# Shaping a nanobody against the ubiquitin-like domain of DSK2

Our target is the ubiquitin-like domain of DSK2 from Saccharomyces cerevisiae: MSLNIHIKSGQDKWEVNVAPESTVLQFKEAINKANGIPVANQRLIYSGKILKDDQTVESYHIQDGHSVHLVKSQPK

Our starting binder is a nanobody of 121 residues: EVQLLESGGGEVQPGGSLRLSCAASGFLSAFEALSWYRQAPGKQREWVSTILDYGSTVYAESVKGRFTISRDNAKNTLYLQMSSLRAEDTAVYYCAAQIDDGGYGGNRIYWGQGTLVTVKP

This is the structural model for those sequences.
């Protein structure tokens, strides 16, 4: 089953579909395909939690149709 | 261990303003994220706003444009400036701090005890 996740960054919005078992890194790759923002520059926040690359999307309990905030960051 | 203590709650008229404070026992700059959550009677706790370690802020849609999260590292305090308050903003407000502890499974989150905000009908 695929989750439809709304990505918000400032006034910009995108929609991305990912499997719940996908890693956050895979989720960031899907976001890159949708909006061109490099994975290294993506910081994702859901319900006040920063999403970590090695965790799964489902581990954060992200619901279908919910929004994830994208904050652009410089690579470390 | 990190301790967080909220203050500044109280009663306010609709359309009014209130500033919440959260005093921390550790340096705020050491946390990846500092957040406010709220819980109305009979409802689940909901996220309100987050400020990141580089200063970027994000807000839940229900509060965007009315609430401002900020921090003062010299006073080691997180703030939530609330304006244009509505009855639906009545809740216990909690601050939370997220630190990357290097362990499996993600972040450690520390929670405050809460401060009550009541917007009179």
């Amino acid at each position: 089953m695929s989750l439809n996740i709304h990505i918000k960054s400032g006034q910009d919005k995108w929609e991305v579909n990912v499997a719940p078992e996908s890693t956050v890194l895979q989720f960031k790759e899907a976001i890159n395909k949708a909006n061109g923002i490099p994975v290294a520059n993506q910081r994702l926040i859901y319900s006040g939690k920063i999403l970590k690359d090695d965790q799964t999307v489902e581990s954060y309990h992200i619901q279908d149709g919910h929004s994830v905030h994208l904050v652009k960051s410089q690579p470390k | 261990e990190v301790q967080l203590l909220e203050s500044g709650g109280g009663e306010v008229q609709p359309g009014g303003s209130l500033r919440l404070s959260c005093a921390a026992s550790g340096f705020l700059s050491a946390f990846e994220a500092l957040s406010w959550y709220r819980q109305a009677p009979g409802k689940q706790r909901e996220w309100v706003s987050t400020i990141l370690d580089y200063g970027s802020t994000v807000y839940a849609e229900s509060v965007k444009g009315r609430f401002t999260i900020s921090r003062d590292n010299a006073k080691n305090t997180l703030y939530l400036q609330m304006s244009s308050l509505r009855a639906e903003d009545t809740a216990v407000y909690y601050c939370a701090a997220q630190i990357d502890d290097g362990g499996y499974g993600g972040n450690r989150i520390y929670w405050g005890q809460g401060t009550l905000v009541t917007v009179k009908p």

Let's look at the site. The target's strands present Lys8, Arg43, Ile45, His69 and Val71. Its loops add Ser47, Gly48, Lys49, Ile50, Lys52, Asp54 and Gln55, and a helix supplies Tyr60. Numbering runs sequentially along each chain, with no antibody scheme.

Every complex here is a computed model, and every binding outcome is a prediction, with nothing measured. Each mutant is made from the running best, initially our starting nanobody, and compared with it.

## 1. Tyr104Gly

We begin in the binder's CDR3, where Tyr104 has no lasting contact with the target. When Tyr104Gly is introduced, predicted binding holds steady. The glycine only grazes target Asp54 and Gln55, so the ring seems dispensable here. We keep the starting design.

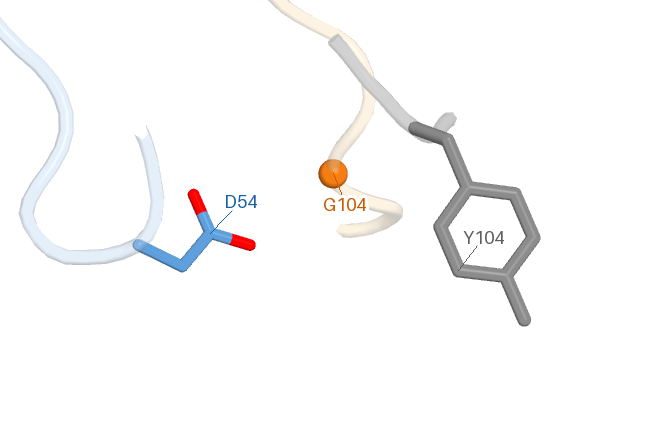
Tyr104Gly near target Asp54, with the old side chain in gray, the new residue in orange and the target in blue. Here and below, any dashes link polar atoms that lie close in one sampled model; the text goes by what most predictions agree on, which may be fewer bonds.

## 2. Val58Thr

Val58, in CDR2, rests against target His69. If the binder undergoes Val58Thr, the complex is expected to form less readily. Threonine keeps that contact, but binder Asn107 loses its hydrogen bond to the backbone of target Ile50. A hydroxyl may suit this spot less well than a methyl, though the distant loss has no obvious explanation.

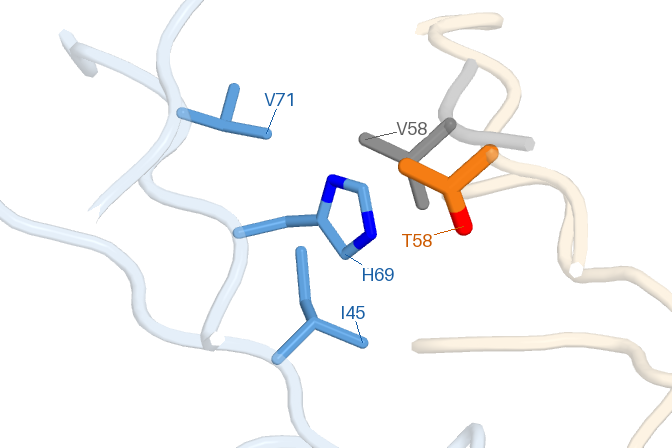
Val58Thr with target Ile45, His69 and Val71.

## 3. Leu52Ser and Ile109Val

Leu52 in CDR2 nestles among target Ile45, Ile50 and Val71, while Ile109 in CDR3 lies against target Lys49. Together, Leu52Ser and Ile109Val are predicted to reduce affinity.

Neither smaller residue holds a contact. Binder Thr50, Ser56 and Val58 pick up some packing, but binder Glu32 lets go of target Arg43 and Ile50, and the Asn107 hydrogen bond goes again. Removing leucine from the hydrophobic patch is a plausible cause, although we cannot separate the two substitutions.

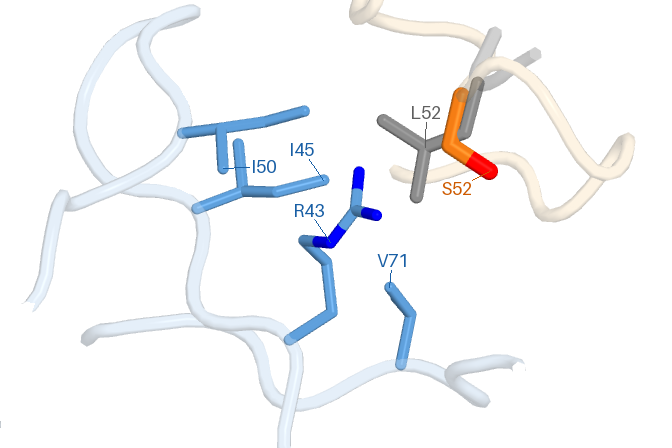
Leu52Ser with target Arg43, Ile45, Ile50 and Val71.

## 4. Ser56Ile

Ser56 in CDR2 just brushes target Val71. We make Ser56Ile, and predicted affinity worsens. Isoleucine does settle against that valine, so the contacts don't explain the decline.

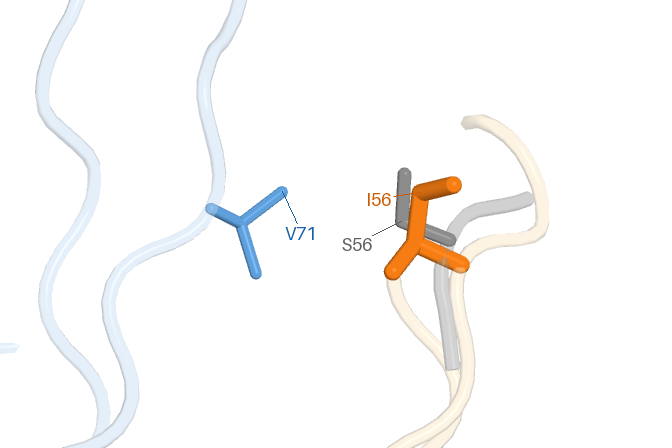
Ser56Ile beside target Val71.

## 5. Asp100Glu

Asp100 in CDR3 forms a salt bridge with target Lys52. When Asp100Glu enters the running best, modelled binding stays about level. The longer acid hardly meets the lysine, suggesting that this particular bridge contributes little. We retain aspartate.

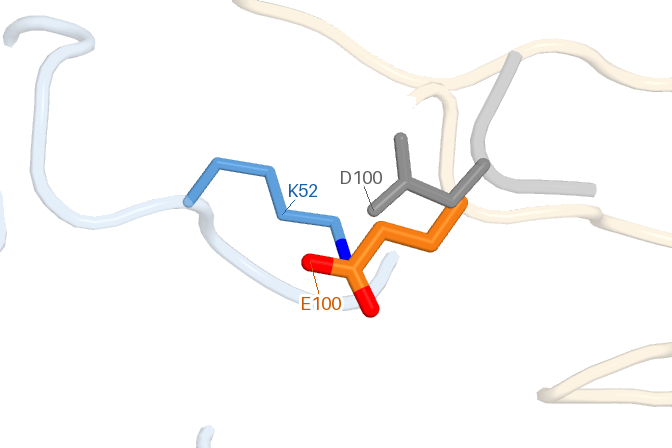
Asp100Glu beside target Lys52.

## 6. Gly105Thr and Ile109Asp

In CDR3, Gly105 skims target Gln55, and Ile109 leans on target Lys49. With Gly105Thr and Ile109Asp, the complex is predicted to form about as readily. Threonine finds no stable partner, while aspartate makes a salt bridge to the lysine. Charge pairing may compensate for the lost packing. Neither substitution is kept.

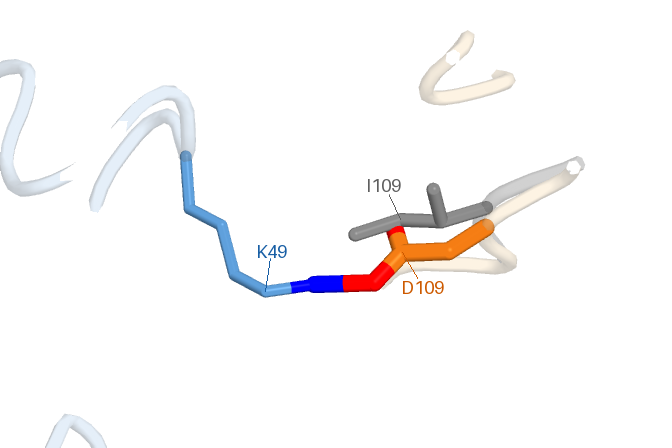
Ile109Asp beside target Lys49.

## 7. Glu32Lys

Now to CDR1, where Glu32 forms salt bridges with target Arg43 and Lys52 and lies against Ile50. Glu32Lys is computed to be an affinity-reducing change. Both bridges vanish, leaving only glancing contact with target Arg43 and Ile50, although binder Tyr54 now rests on that arginine. A positive charge probably sits poorly between two basic residues.

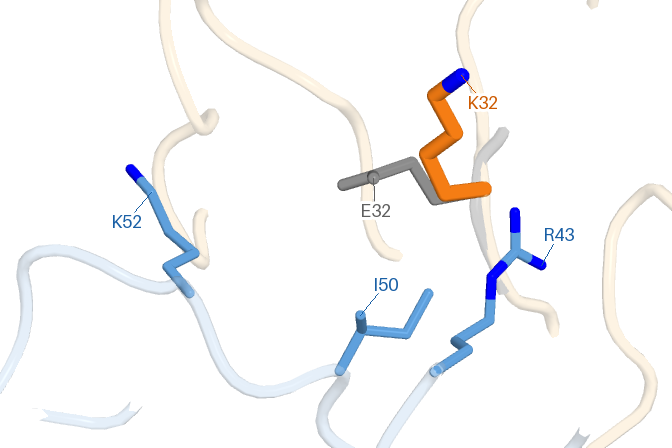
Glu32Lys with target Arg43, Ile50 and Lys52.

## 8. Asp53Glu and Gly105Pro

Asp53 in CDR2 pairs with target Arg43, and binder Gly105 lightly touches target Gln55. We try Asp53Glu with Gly105Pro, and predicted affinity is maintained. Glutamate preserves the salt bridge, the proline's backbone hydrogen-bonds to target Gln55, and binder Gln98 meets target Lys49. Either acid seems able to serve the arginine, but the added contacts bring no clear gain, and the running best stands.

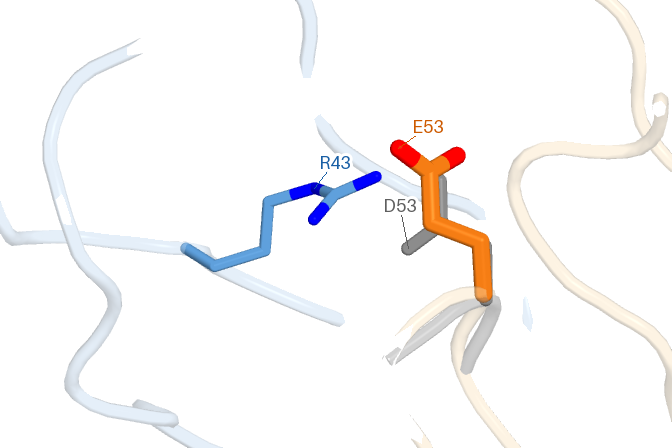
Asp53Glu beside target Arg43.

## 9. Glu32Trp

We return to binder Glu32 and its target partners Arg43, Ile50 and Lys52. When Glu32Trp is introduced, predicted binding declines. The ring lies against target Ile50 and Lys52 but cannot form salt bridges. Binder Gln98 gains contact with target Lys49, and binder Asn107 moves its hydrogen bond from target Ile50 to Tyr60. Taken with the lysine mutant, this suggests that position 32 needs its negative charge.

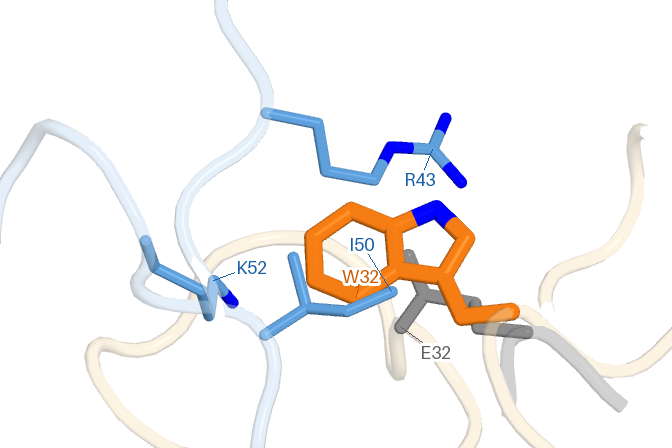
Glu32Trp with target Arg43, Ile50 and Lys52.

## 10. Ser29Phe

Ser29 in CDR1 makes no persistent contact with the target. If the binder takes on Ser29Phe, the complex is expected to form far less readily.

Phenylalanine makes none either, but notice what happens nearby: binder Glu32 loses both salt bridges and its contact with target Ile50. New packing by binder Tyr54 and Gln98 does not compensate. The bulky ring probably reshapes CDR1 and draws the acid out of place.

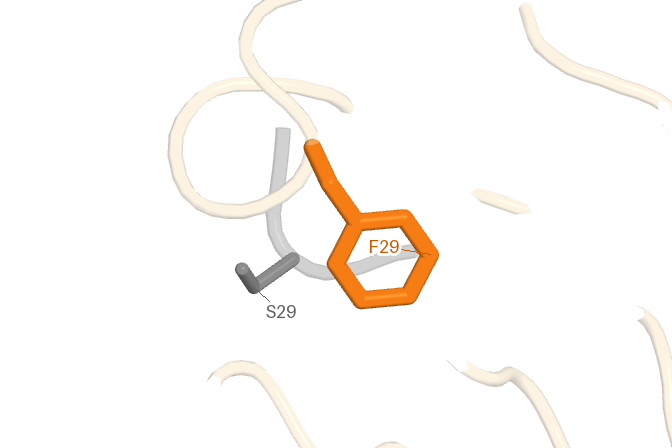
Ser29Phe, with no target residue near enough to draw.

## 11. Ala33Arg and Thr50Ser

Ala33 in CDR1 sits against target Ile50, and Thr50 in CDR2 grazes target Gly48. Combining Ala33Arg with Thr50Ser is predicted to reduce affinity sharply. The mutant cannot be placed reliably on the target, so we have no new contacts to read. A long, positive arginine may be both crowded and repelled here, but neither substitution is tested alone.

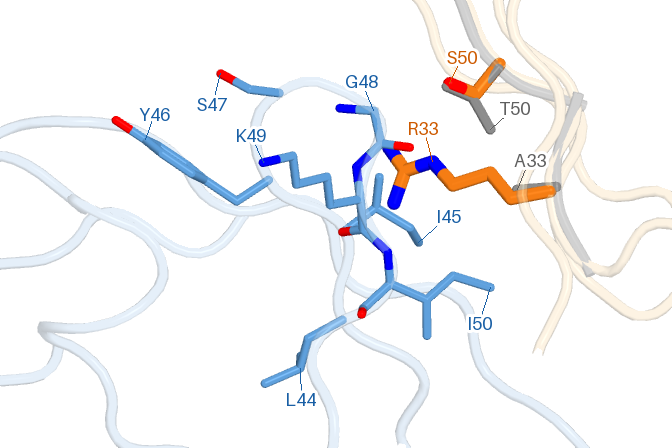
Ala33Arg and Thr50Ser overlaid on the earlier design's pose, with target residues Leu44 through Ile50.

## 12. Gly106Pro

Gly106 in CDR3 makes slight contact with target Gln55. We introduce Gly106Pro, and predicted affinity improves. Proline touches that glutamine just as lightly, but its neighbour Asn107 gains packing and a hydrogen bond with target Tyr60. Proline restricts the backbone, so it may hold the loop in a useful shape. This mutant becomes the running best.

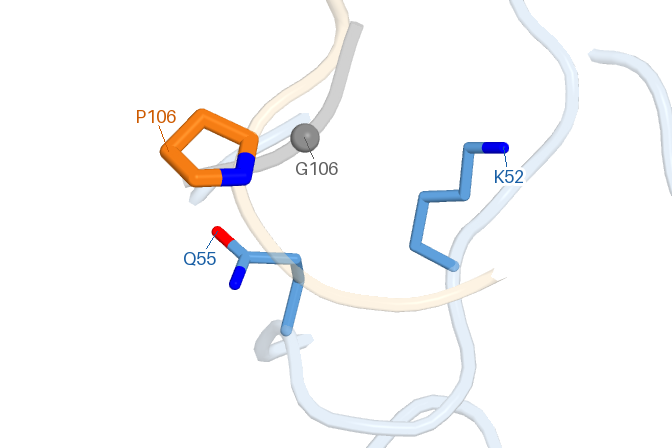
Gly106Pro with target Lys52 and Gln55.

## 13. Asn107Asp

Binder Asn107 now hydrogen-bonds to target Tyr60 and the Ile50 backbone, and rests against target Lys52 and Tyr60. When Asn107Asp is introduced, modelled binding weakens. Binder Asp107 and Asp100 each gain a salt bridge to target Lys52, but both hydrogen bonds disappear. Aspartate lacks the amide's hydrogen-bond donor, which may matter more here than extra charge.

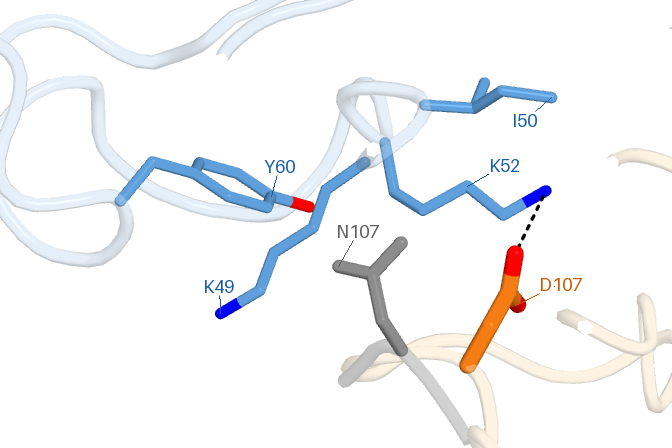
Asn107Asp with target Lys49, Ile50, Lys52 and Tyr60.

## 14. Tyr54Ser and Tyr104Gly

Tyr54 in CDR2 brushes target Arg43 and Gln74, and in this running best binder Tyr104 lies against target Asp54. With Tyr54Ser and Tyr104Gly, the complex is predicted to form more readily, and we carry both forward.

The new residues scarcely touch the target. The backbones of binder Gly103 and Gly105, however, now hydrogen-bond to target Lys52, which loses its bridge to binder Glu32. Perhaps CDR3 can settle closer. Tyr104Gly alone is neutral in the starting design, so the gain could come from Ser54, from glycine acting with Pro106, or from both.

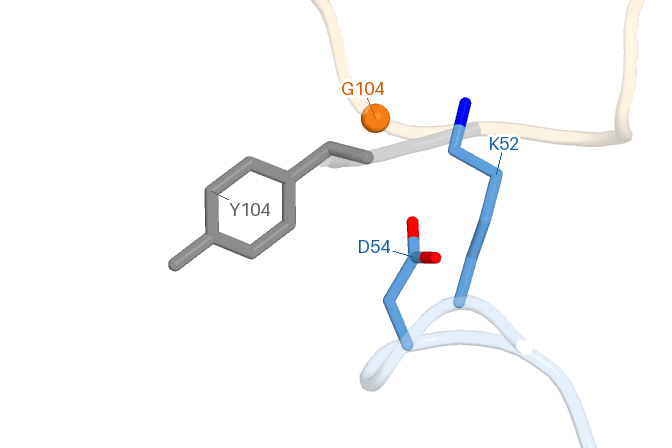
Tyr104Gly with target Lys52 and Asp54.

## 15. Ser35His

Ser35 in CDR1 hydrogen-bonds to the backbone of target Gly48. Ser35His is computed to be a strongly affinity-reducing change. Histidine keeps the bond and presses against the glycine. Binder Tyr37 gains a hydrogen bond there too but loses its packing with target Ser47, binder Val58 reaches target Ile45, and the CDR3 backbone bonds to target Lys52 disappear. The larger ring probably crowds the target's loop and shifts the interface.

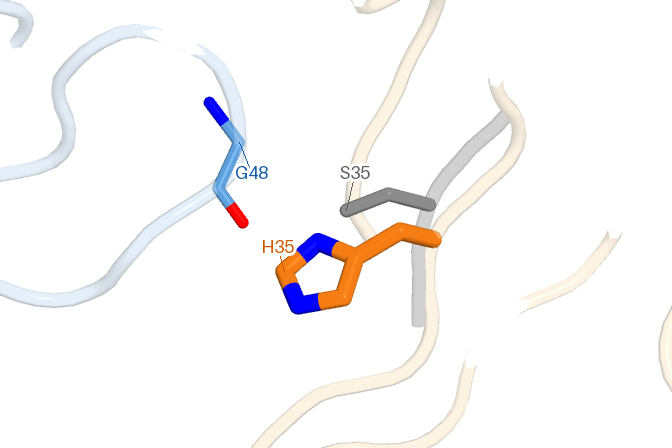
Ser35His beside target Gly48.

## 16. Asp101Leu

Asp101 in CDR3 only skims target Lys52. We make Asp101Leu, and predicted affinity improves, giving us a new running best.

Leucine itself has no lasting target contact. Binder Glu32 and Asp100 regain their salt bridges to target Lys52, replacing the backbone bonds from binder Gly103 and Gly105. Binder Gln98 also takes over from Ser35 in bonding to the backbone of target Gly48. The effect seems indirect, perhaps through loop shape or less repulsion among the binder's acids.

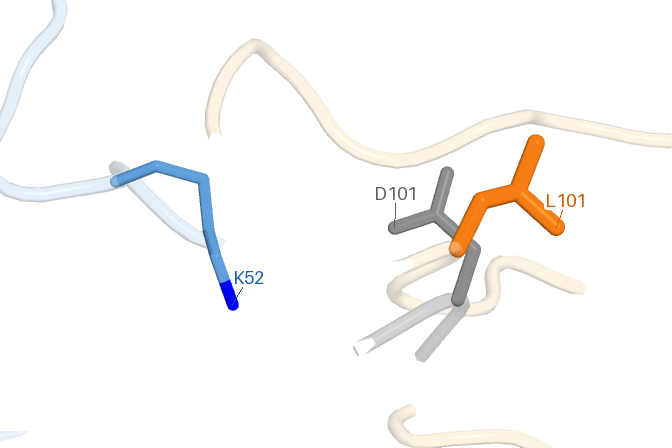
Asp101Leu near target Lys52.

## 17. Tyr59Asn

Tyr59 in CDR2 makes marginal contact with target His69. When Tyr59Asn is introduced, predicted binding holds steady. Asparagine's contact is equally faint, suggesting a peripheral position. We keep tyrosine.

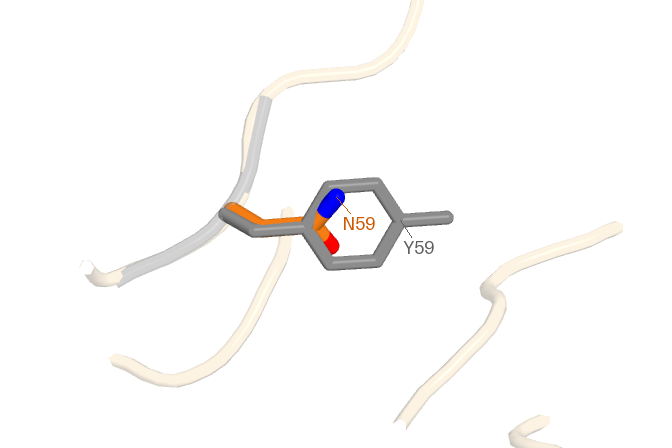
Tyr59Asn, with no target residue close enough to show.

## What the predictions favor

Our best design carries Tyr54Ser, Asp101Leu, Tyr104Gly and Gly106Pro, and is predicted to bind far better than the start: EVQLLESGGGEVQPGGSLRLSCAASGFLSAFEALSWYRQAPGKQREWVSTILDSGSTVYAESVKGRFTISRDNAKNTLYLQMSSLRAEDTAVYYCAAQIDLGGGGPNRIYWGQGTLVTVKP

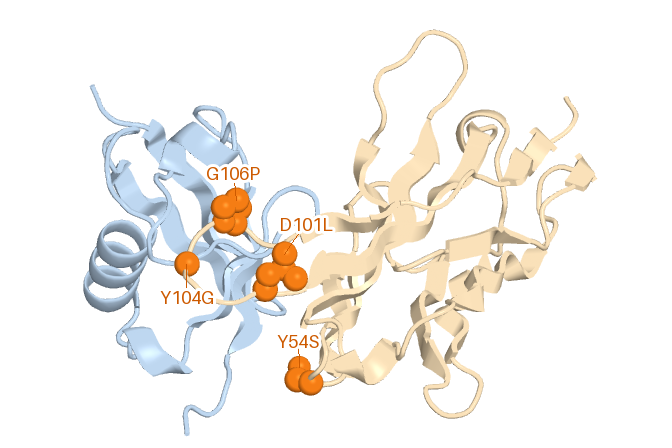
The final complex, with the target in pale blue, the binder in pale orange and side chains that differ from the start as orange spheres.

So what does this target want? The predictions favor a hydrophobic centre flanked by acids. Binder Leu52 covers target Ile45, Ile50 and Val71, with Val58 and framework Trp47 against target His69, and framework Tyr37 holding target Ser47. Binder Glu32 bridges target Arg43 and Lys52, supported by binder Asp53 and Asp100, while framework Glu61 pairs with target Lys8. Those framework positions remain untested.

They also favor small binder residues at 29, 35 and probably 33, serine over isoleucine at 56, valine over threonine at 58, and an amide at 107. The gains come from the fringe of the interface: proline at 106, leucine at 101, and small residues at 54 and 104 together. Avoid removing the charge at 32, stripping the hydrophobic centre or crowding CDR1, even where a substitution offers a new contact.